A phenylalanine on a glycine-rich loop marked this site on a bacterial 5-oxoprolinase subunit B family protein, amid aromatic strand residues and flanking arginines. The binder was a nanobody, numbered here sequentially along its chain.

Target: MAVVYDGPDLAEVAGQTGLSEAEVVAAHTATPWRVAFGGFAPGFAYLVGGDPRLRVPRRAEPRTTVPAGSVGLAGEFSGVYPRASPGGWQLIGRTDVVLWDLDREPPALLAAGATVRFVAVPA

Starting nanobody: QVQLQESGGGLVQAGGSLRLSCKASGITFSIYDMTWYRQAPGKERELVALIGSGGGTYTVDSVKGRFTISRDNVQNTVYLEMNNLKPEDTAVYYCNANSPGLGGEYWGQGTQVTVSS

This is the structural model for those sequences.
């Protein structure tokens, strides 16, 4: 999955983990993530099995609106917001990948048991 | 006020079974994803099992086939059925309510599970 790592919380995540921003991106992209299951909204999946150095708390104050395609971290999880919504996950990047599409079979891109590998791409 | 109250912990011999419960109040339980975590002394808290608001489940490999998570949206309760318990399952087990689309995350106080050899 191609990600532009320009999320508004990337610097905050770097500070909380003791990593540089480049090291956060390297950690997020180097380890494949596994789809645990879908929840929250159609097309959303909890991703597990990532680098344990990326464990960060939710934001103290959630955002009123998180854009669709936002790539986040919270606790042990990563995930991609499939639509605009409120949210408290820390946002490290964005993707243009469509997570829920009724013209697909199945509609969800991220199926339980699948593996997701993130790839850093330029803006 | 939001409260998550775990129960059902205790002392059990290896190979035994326990059923943990976590009753939620002060939230719209049906829209939250519910998670069991555990923390052994001197170790980091770790994920055990997760159940989505829509009923999908995930269980970590170390307990897969032995632990089953379920929920009852009428009774606002999440369960963890633990079978074939091993001494390495000894920990405080915590209930968590979370949603990526909500600002809140809620934790219970934990229930002790001790598995003797």
């Amino acid at each position: 999955m191609a990600v532009v790592y320009d999320g508004p919380d990337l610097a905050e995540v770097a500070g909380q983990t003791g990593l540089s921003e480049a090291e956060v991106v390297a950690a997020h992209t180097a380890t494949p993530w596994r789809v645990a299951f879908g929840g929250f909204a159609p097309g959303f999946a909890y991703l597990v099995g990532g680098d344990p150095r990326l464990r960060v708390p939710r934001r103290a104050e959630p955002r009123t609106t998180v854009p669709a395609g936002s790539v986040g971290l919270a606790g042990e999880f990563s995930g991609v917001y499939p639509r605009a919504s409120p949210g408290g996950w820390q946002l490290i990047g964005r993707t243009d990948v469509v997570l829920w599409d009724l013209d697909r079979e199945p509609p969800a891109l991220l199926a339980a048991g699948a593996t997701v590998r993130f790839v850093a791409v330029p803006a | 006020q939001v409260q998550l109250q775990e129960s059902g912990g205790g002392l059990v011999q290896a190979g035994g079974s326990l059923r943990l419960s976590c009753k939620a109040s002060g939230i719209t339980f049906s829209i939250y994803d519910m998670t069991w975590y555990r923390q052994a002394p001197g170790k980091e808290r770790e994920l055990v099992a997760l159940i989505g608001s829509g009923g999908g489940t995930y269980t970590v490999d170390s307990v897969k086939g032995r632990f089953t998570i379920s929920r009852d949206n009428v009774q606002n309760t999440v369960y963890l059925e633990m079978n074939n318990l091993k001494p390495e399952d000894t920990a405080v087990y915590y209930c968590n309510a979370n949603s990526p689309g909500l600002g809140g995350e809620y934790w219970g106080q934990g229930t002790q599970v001790t598995v003797s050899s």

Every structure was predicted, and every verdict on binding was computed from those models rather than measured.

## Mutant 1

With L to D at position 50 and P to Q at position 100, the nanobody was predicted to fall far short of the working design, initially the starting sequence. L50 in CDR2 had packed against target F37, Y46 and F77, and P100 in CDR3 against target F40, F44, Y46, Y81 and W89. No reliable pose emerged, plausibly because polar groups suited these aromatic surfaces poorly.

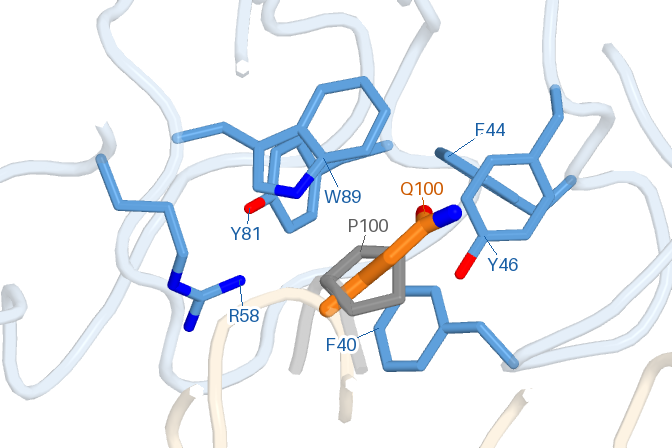
P to Q at position 100, overlaid on the earlier pose near target F40, Y81 and W89, with the old side chain gray, the new orange and target residues blue. Dashes in these pictures mark polar contacts in a single prediction; the discussion ignores those that don't recur across predictions.

## Mutant 2

After D to E at position 33 and G to R at position 103, the complex was expected to form less readily. D33 in CDR1 had hydrogen-bonded to target Y46, while G103 in CDR3 grazed target R58 and P62. The pose became uncertain; either the longer acid or repulsion between arginines might have contributed.

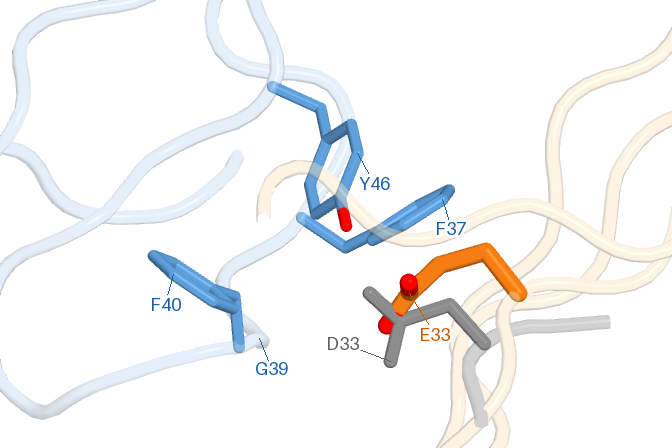
D to E at position 33, near target F37, F40 and Y46.

## Mutant 3

Replacing D with K at position 33 and G with Y at position 56 loosened the modelled grip. Lysine could not accept a hydrogen bond from target Y46, and tyrosine added bulk where CDR2 had skimmed target F37. Without a dependable pose, neither could be singled out.

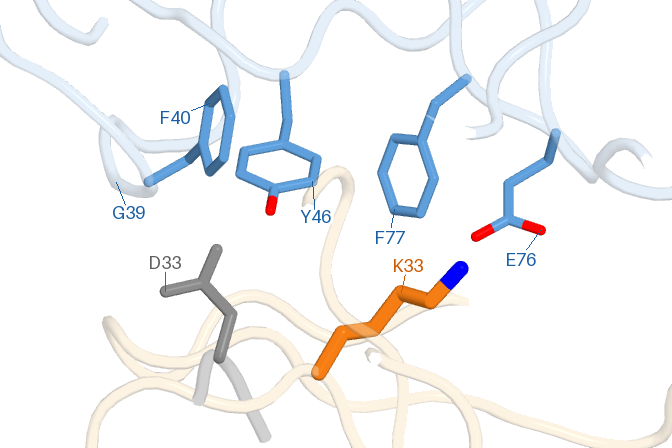
D to K at position 33, near target F40, Y46 and F77.

## Mutant 4

Y to P at position 58 brought a decline in predicted affinity. This CDR2 tyrosine had hydrogen-bonded to target R34 and lain against target A36, F37 and V48. Proline offered neither hydroxyl nor aromatic face, and may have distorted the backbone; the placement was unresolved.

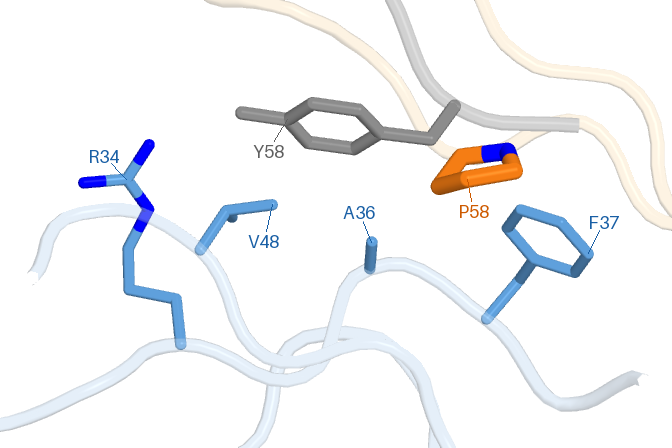
Y to P at position 58, overlaid on the earlier pose near target R34, A36, F37 and V48.

## Mutant 5

D to N at position 33 underperformed the working design in prediction, leaving no trustworthy pose. Asparagine nearly matched aspartate in size, suggesting that the charged carboxylate mattered beside target Y46.

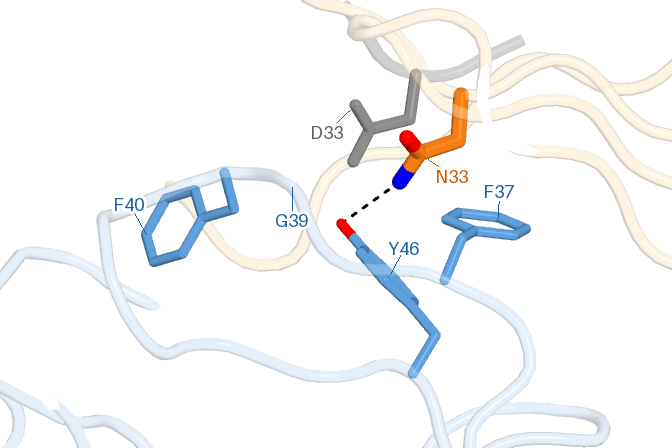
D to N at position 33, near target F37, F40 and Y46.

## Mutant 6

Given G to L at position 52 and G to F at position 103, the partners were predicted to associate less readily. Binder G52 had brushed target F37, and G103 target R58 and P62. The model settled on no clear arrangement, perhaps through crowding or lost loop flexibility.

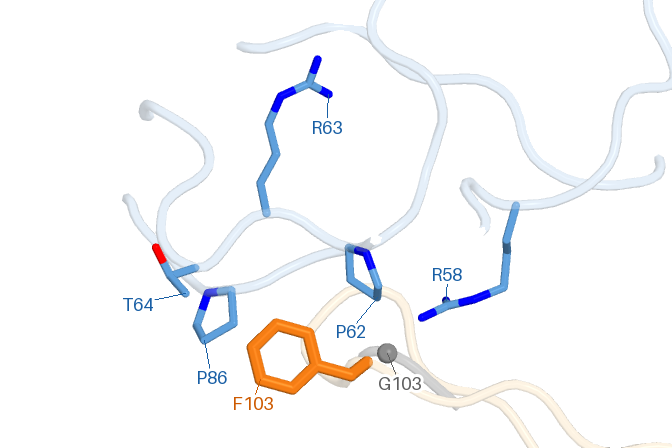
G to F at position 103, near target R58, P62 and P86.

## Mutant 7

D to K at position 33, this time alone, weakened the computed hold. No convincing pose remained, so reversing the charge beside target Y46 was enough to hurt without any replacement at position 56.

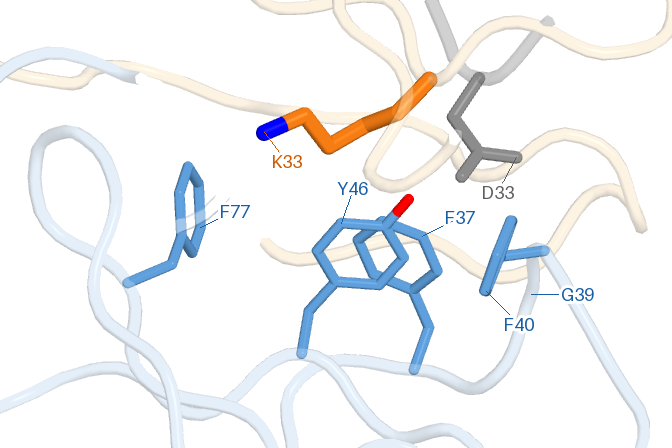
D to K at position 33, near target F37, Y46 and F77.

## Mutant 8

For L to Q at position 50 with G to H at position 52, predicted affinity fell. Both sites had faced target F37, the leucine packing there and the glycine only glancing it. The pose was doubtful; as in mutant 1, losing the hydrophobic leucine was a possible cause.

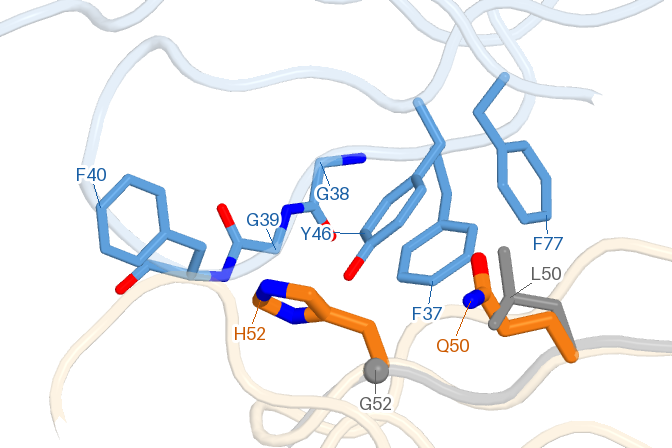
L to Q at position 50 and G to H at position 52, overlaid on the earlier pose near target F37, Y46 and F77.

## Mutant 9

Carrying G to F at position 56 and G to T at position 104, the nanobody trailed the working design computationally. These glycines had lightly touched target F37 and R58, respectively. Such slight contacts did not explain why the pose became unreliable.

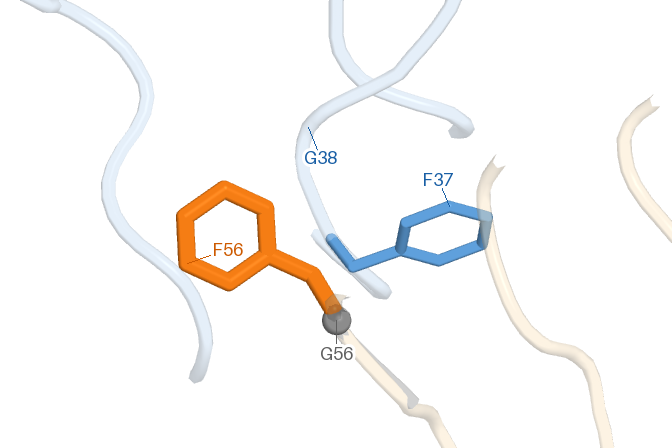
G to F at position 56, near target F37 and G38.

## Mutant 10

With P to L at position 100, complex formation was expected to be less favorable, and docking was uncertain. Proline had nestled among the target's aromatics, its backbone hydrogen-bonded to target Y81. Leucine was also hydrophobic, so proline's compact shape or backbone constraint probably mattered.

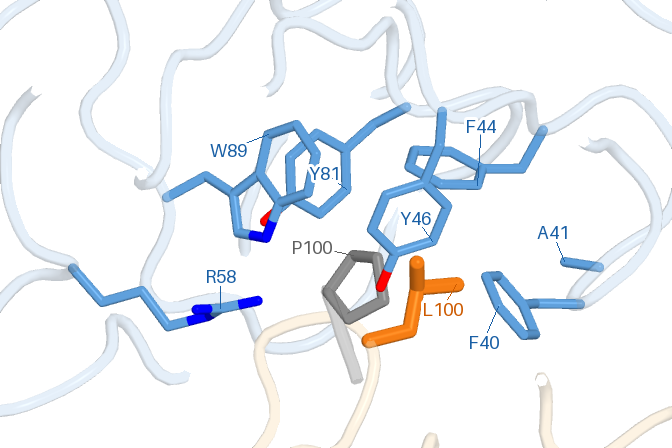
P to L at position 100, near target F40, F44, Y81 and W89.

## Mutant 11

Y to R at position 58 and G to L at position 101 slackened the predicted grip, with no firm pose. Arginine replaced the partner of target R34 with a like charge, and leucine enlarged a CDR3 residue that had grazed target F40, P86 and G87. Given mutant 4, losing the tyrosine could have sufficed.

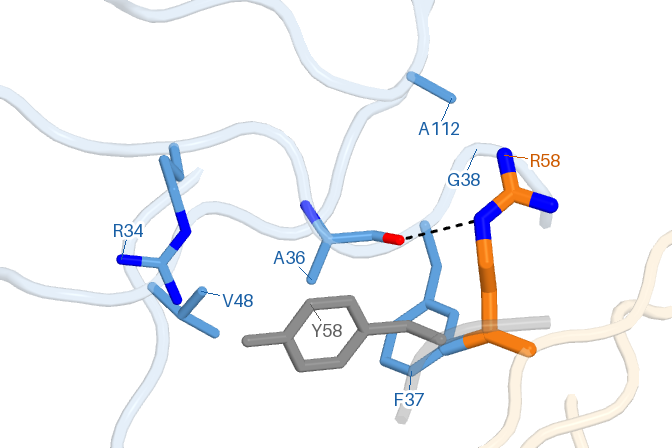
Y to R at position 58, near target R34, F37 and V48.

## Mutant 12

G to N at position 101 improved predicted affinity. Asparagine packed against target F40 and P86, apparently filling space glycine had left empty. Elsewhere, binder framework Y37 gained packing and a hydrogen bond with target E76. This became the working design.

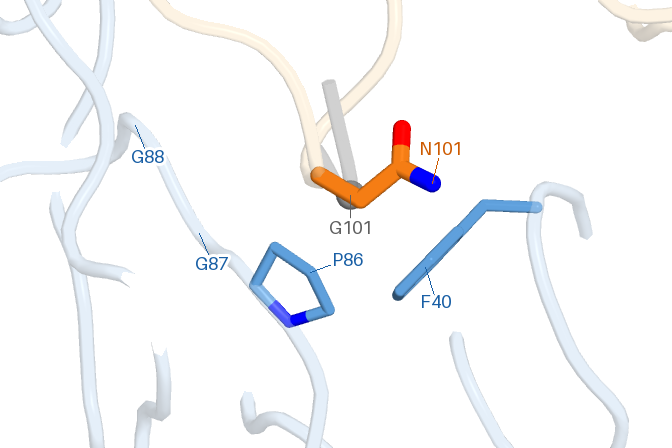
G to N at position 101, near target F40, P86 and G87.

## Mutant 13

With G to N at position 54 and S to R at position 99, the nanobody was predicted to outperform the working design. In CDR2, N54 hydrogen-bonded to the target G38 backbone, where glycine had made no lasting contact. In CDR3, R99 packed against target F40, which serine had merely brushed. Binder D61 also gained a salt bridge to target R34. Either replacement could have helped, and both were kept.

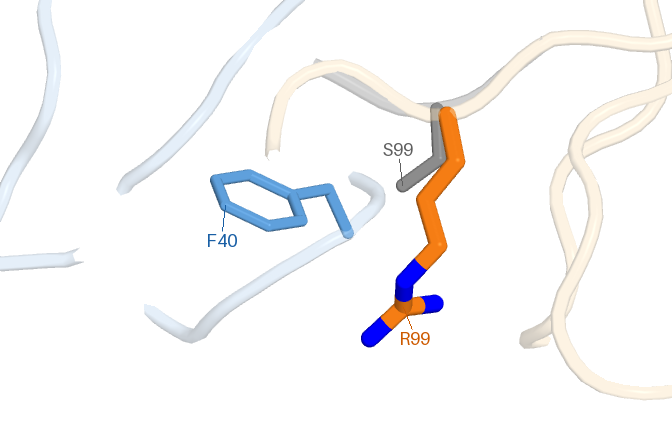
S to R at position 99, beside target F40.

## Mutant 14

After N to S at position 98 and L to F at position 102, the complex was expected to form more readily. Serine preserved asparagine's hydrogen bond and packing with target R58 but lost its bond to target Y46. Phenylalanine, like leucine, only skimmed target P62 and G88. The contacts did not account for the gain. Both CDR3 replacements were carried forward.

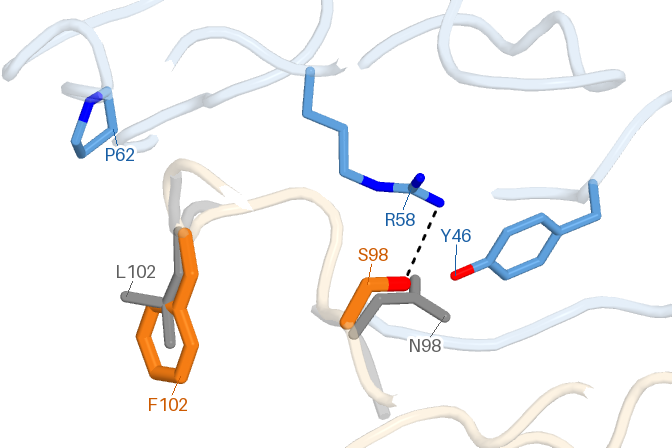
N to S at position 98 and L to F at position 102, near target Y46, R58 and P62.

## Mutant 15

S to P at position 98 and N to P at position 101 greatly loosened the modelled grip. Serine had bonded to target R58, and asparagine had rested on target F40 and P86. No credible pose survived, perhaps because prolines on both sides of binder P100 overconstrained the loop.

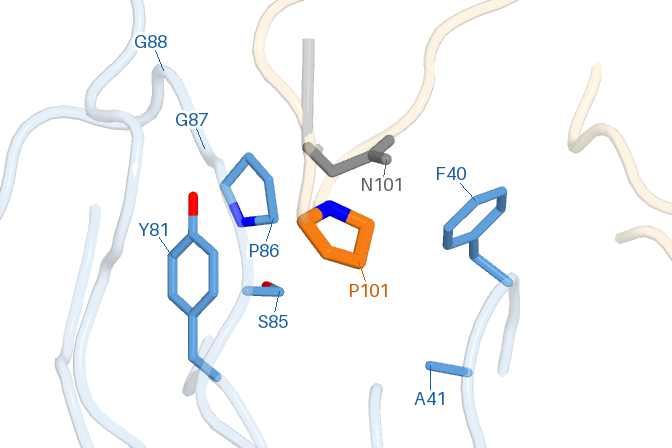
N to P at position 101, near target F40, Y81 and P86.

## Mutant 16

N to Y at position 54 with N to L at position 101 produced a steep decline in predicted affinity. Y54 traded the hydrogen bond to target G38 for packing on target F40; L101 left target P86 and packed against target F40, Y81 and S85. Binder F102 gained contact with target F40 and P86, but binder Y37 and S98 lost their packing on target E76 and R58, and binder P100 its backbone bond to target G88. The added bulk may have shifted the loops unfavorably.

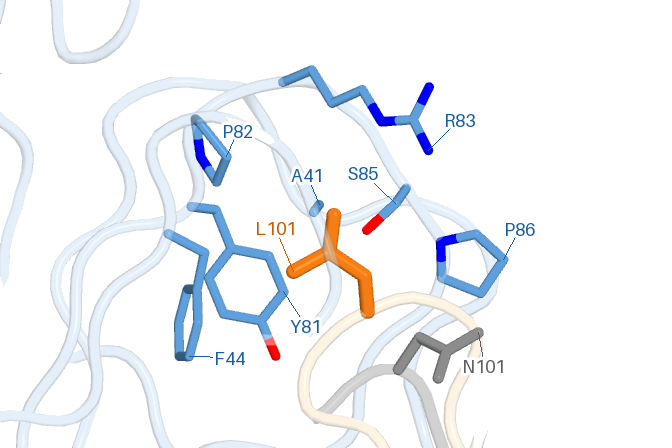
N to L at position 101, near target Y81, S85 and P86.

## What the target wanted

Mutant 14 was the best overall, with a confidently modelled interface and predicted binding far above the start. It carried N54, S98, R99, N101 and F102.

Final nanobody: QVQLQESGGGLVQAGGSLRLSCKASGITFSIYDMTWYRQAPGKERELVALIGSNGGTYTVDSVKGRFTISRDNVQNTVYLEMNNLKPEDTAVYYCNASRPNFGGEYWGQGTQVTVSS

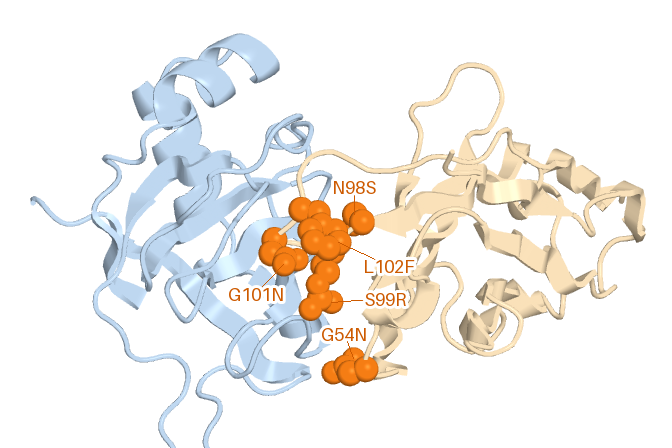
The final complex, with the target pale blue, the binder pale orange and side chains differing from the start as orange spheres.

The predictions favored a binder with compact proline at 100 among the target's aromatics, aspartate at 33 beside target Y46, tyrosine at 58 across target R34 and F37, and asparagine at 101 against target F40 and P86. Evidence from paired replacements also supported hydrophobic leucine at 50, a hydrogen-bonding side chain at 54, a long one at 99, and serine at 98 with phenylalanine at 102. Binder acids E44, D61 and E105 complemented target R55, R34 and R58, though none was varied.

The models argued against losing the binder's charge at 33, its tyrosine at 58 or its proline at 100. Less conclusively, they disfavored polar residues at 50, extra CDR3 prolines, leucine at 101, tyrosine at 54, and enlarging the glycines at 52, 56, 103 and 104.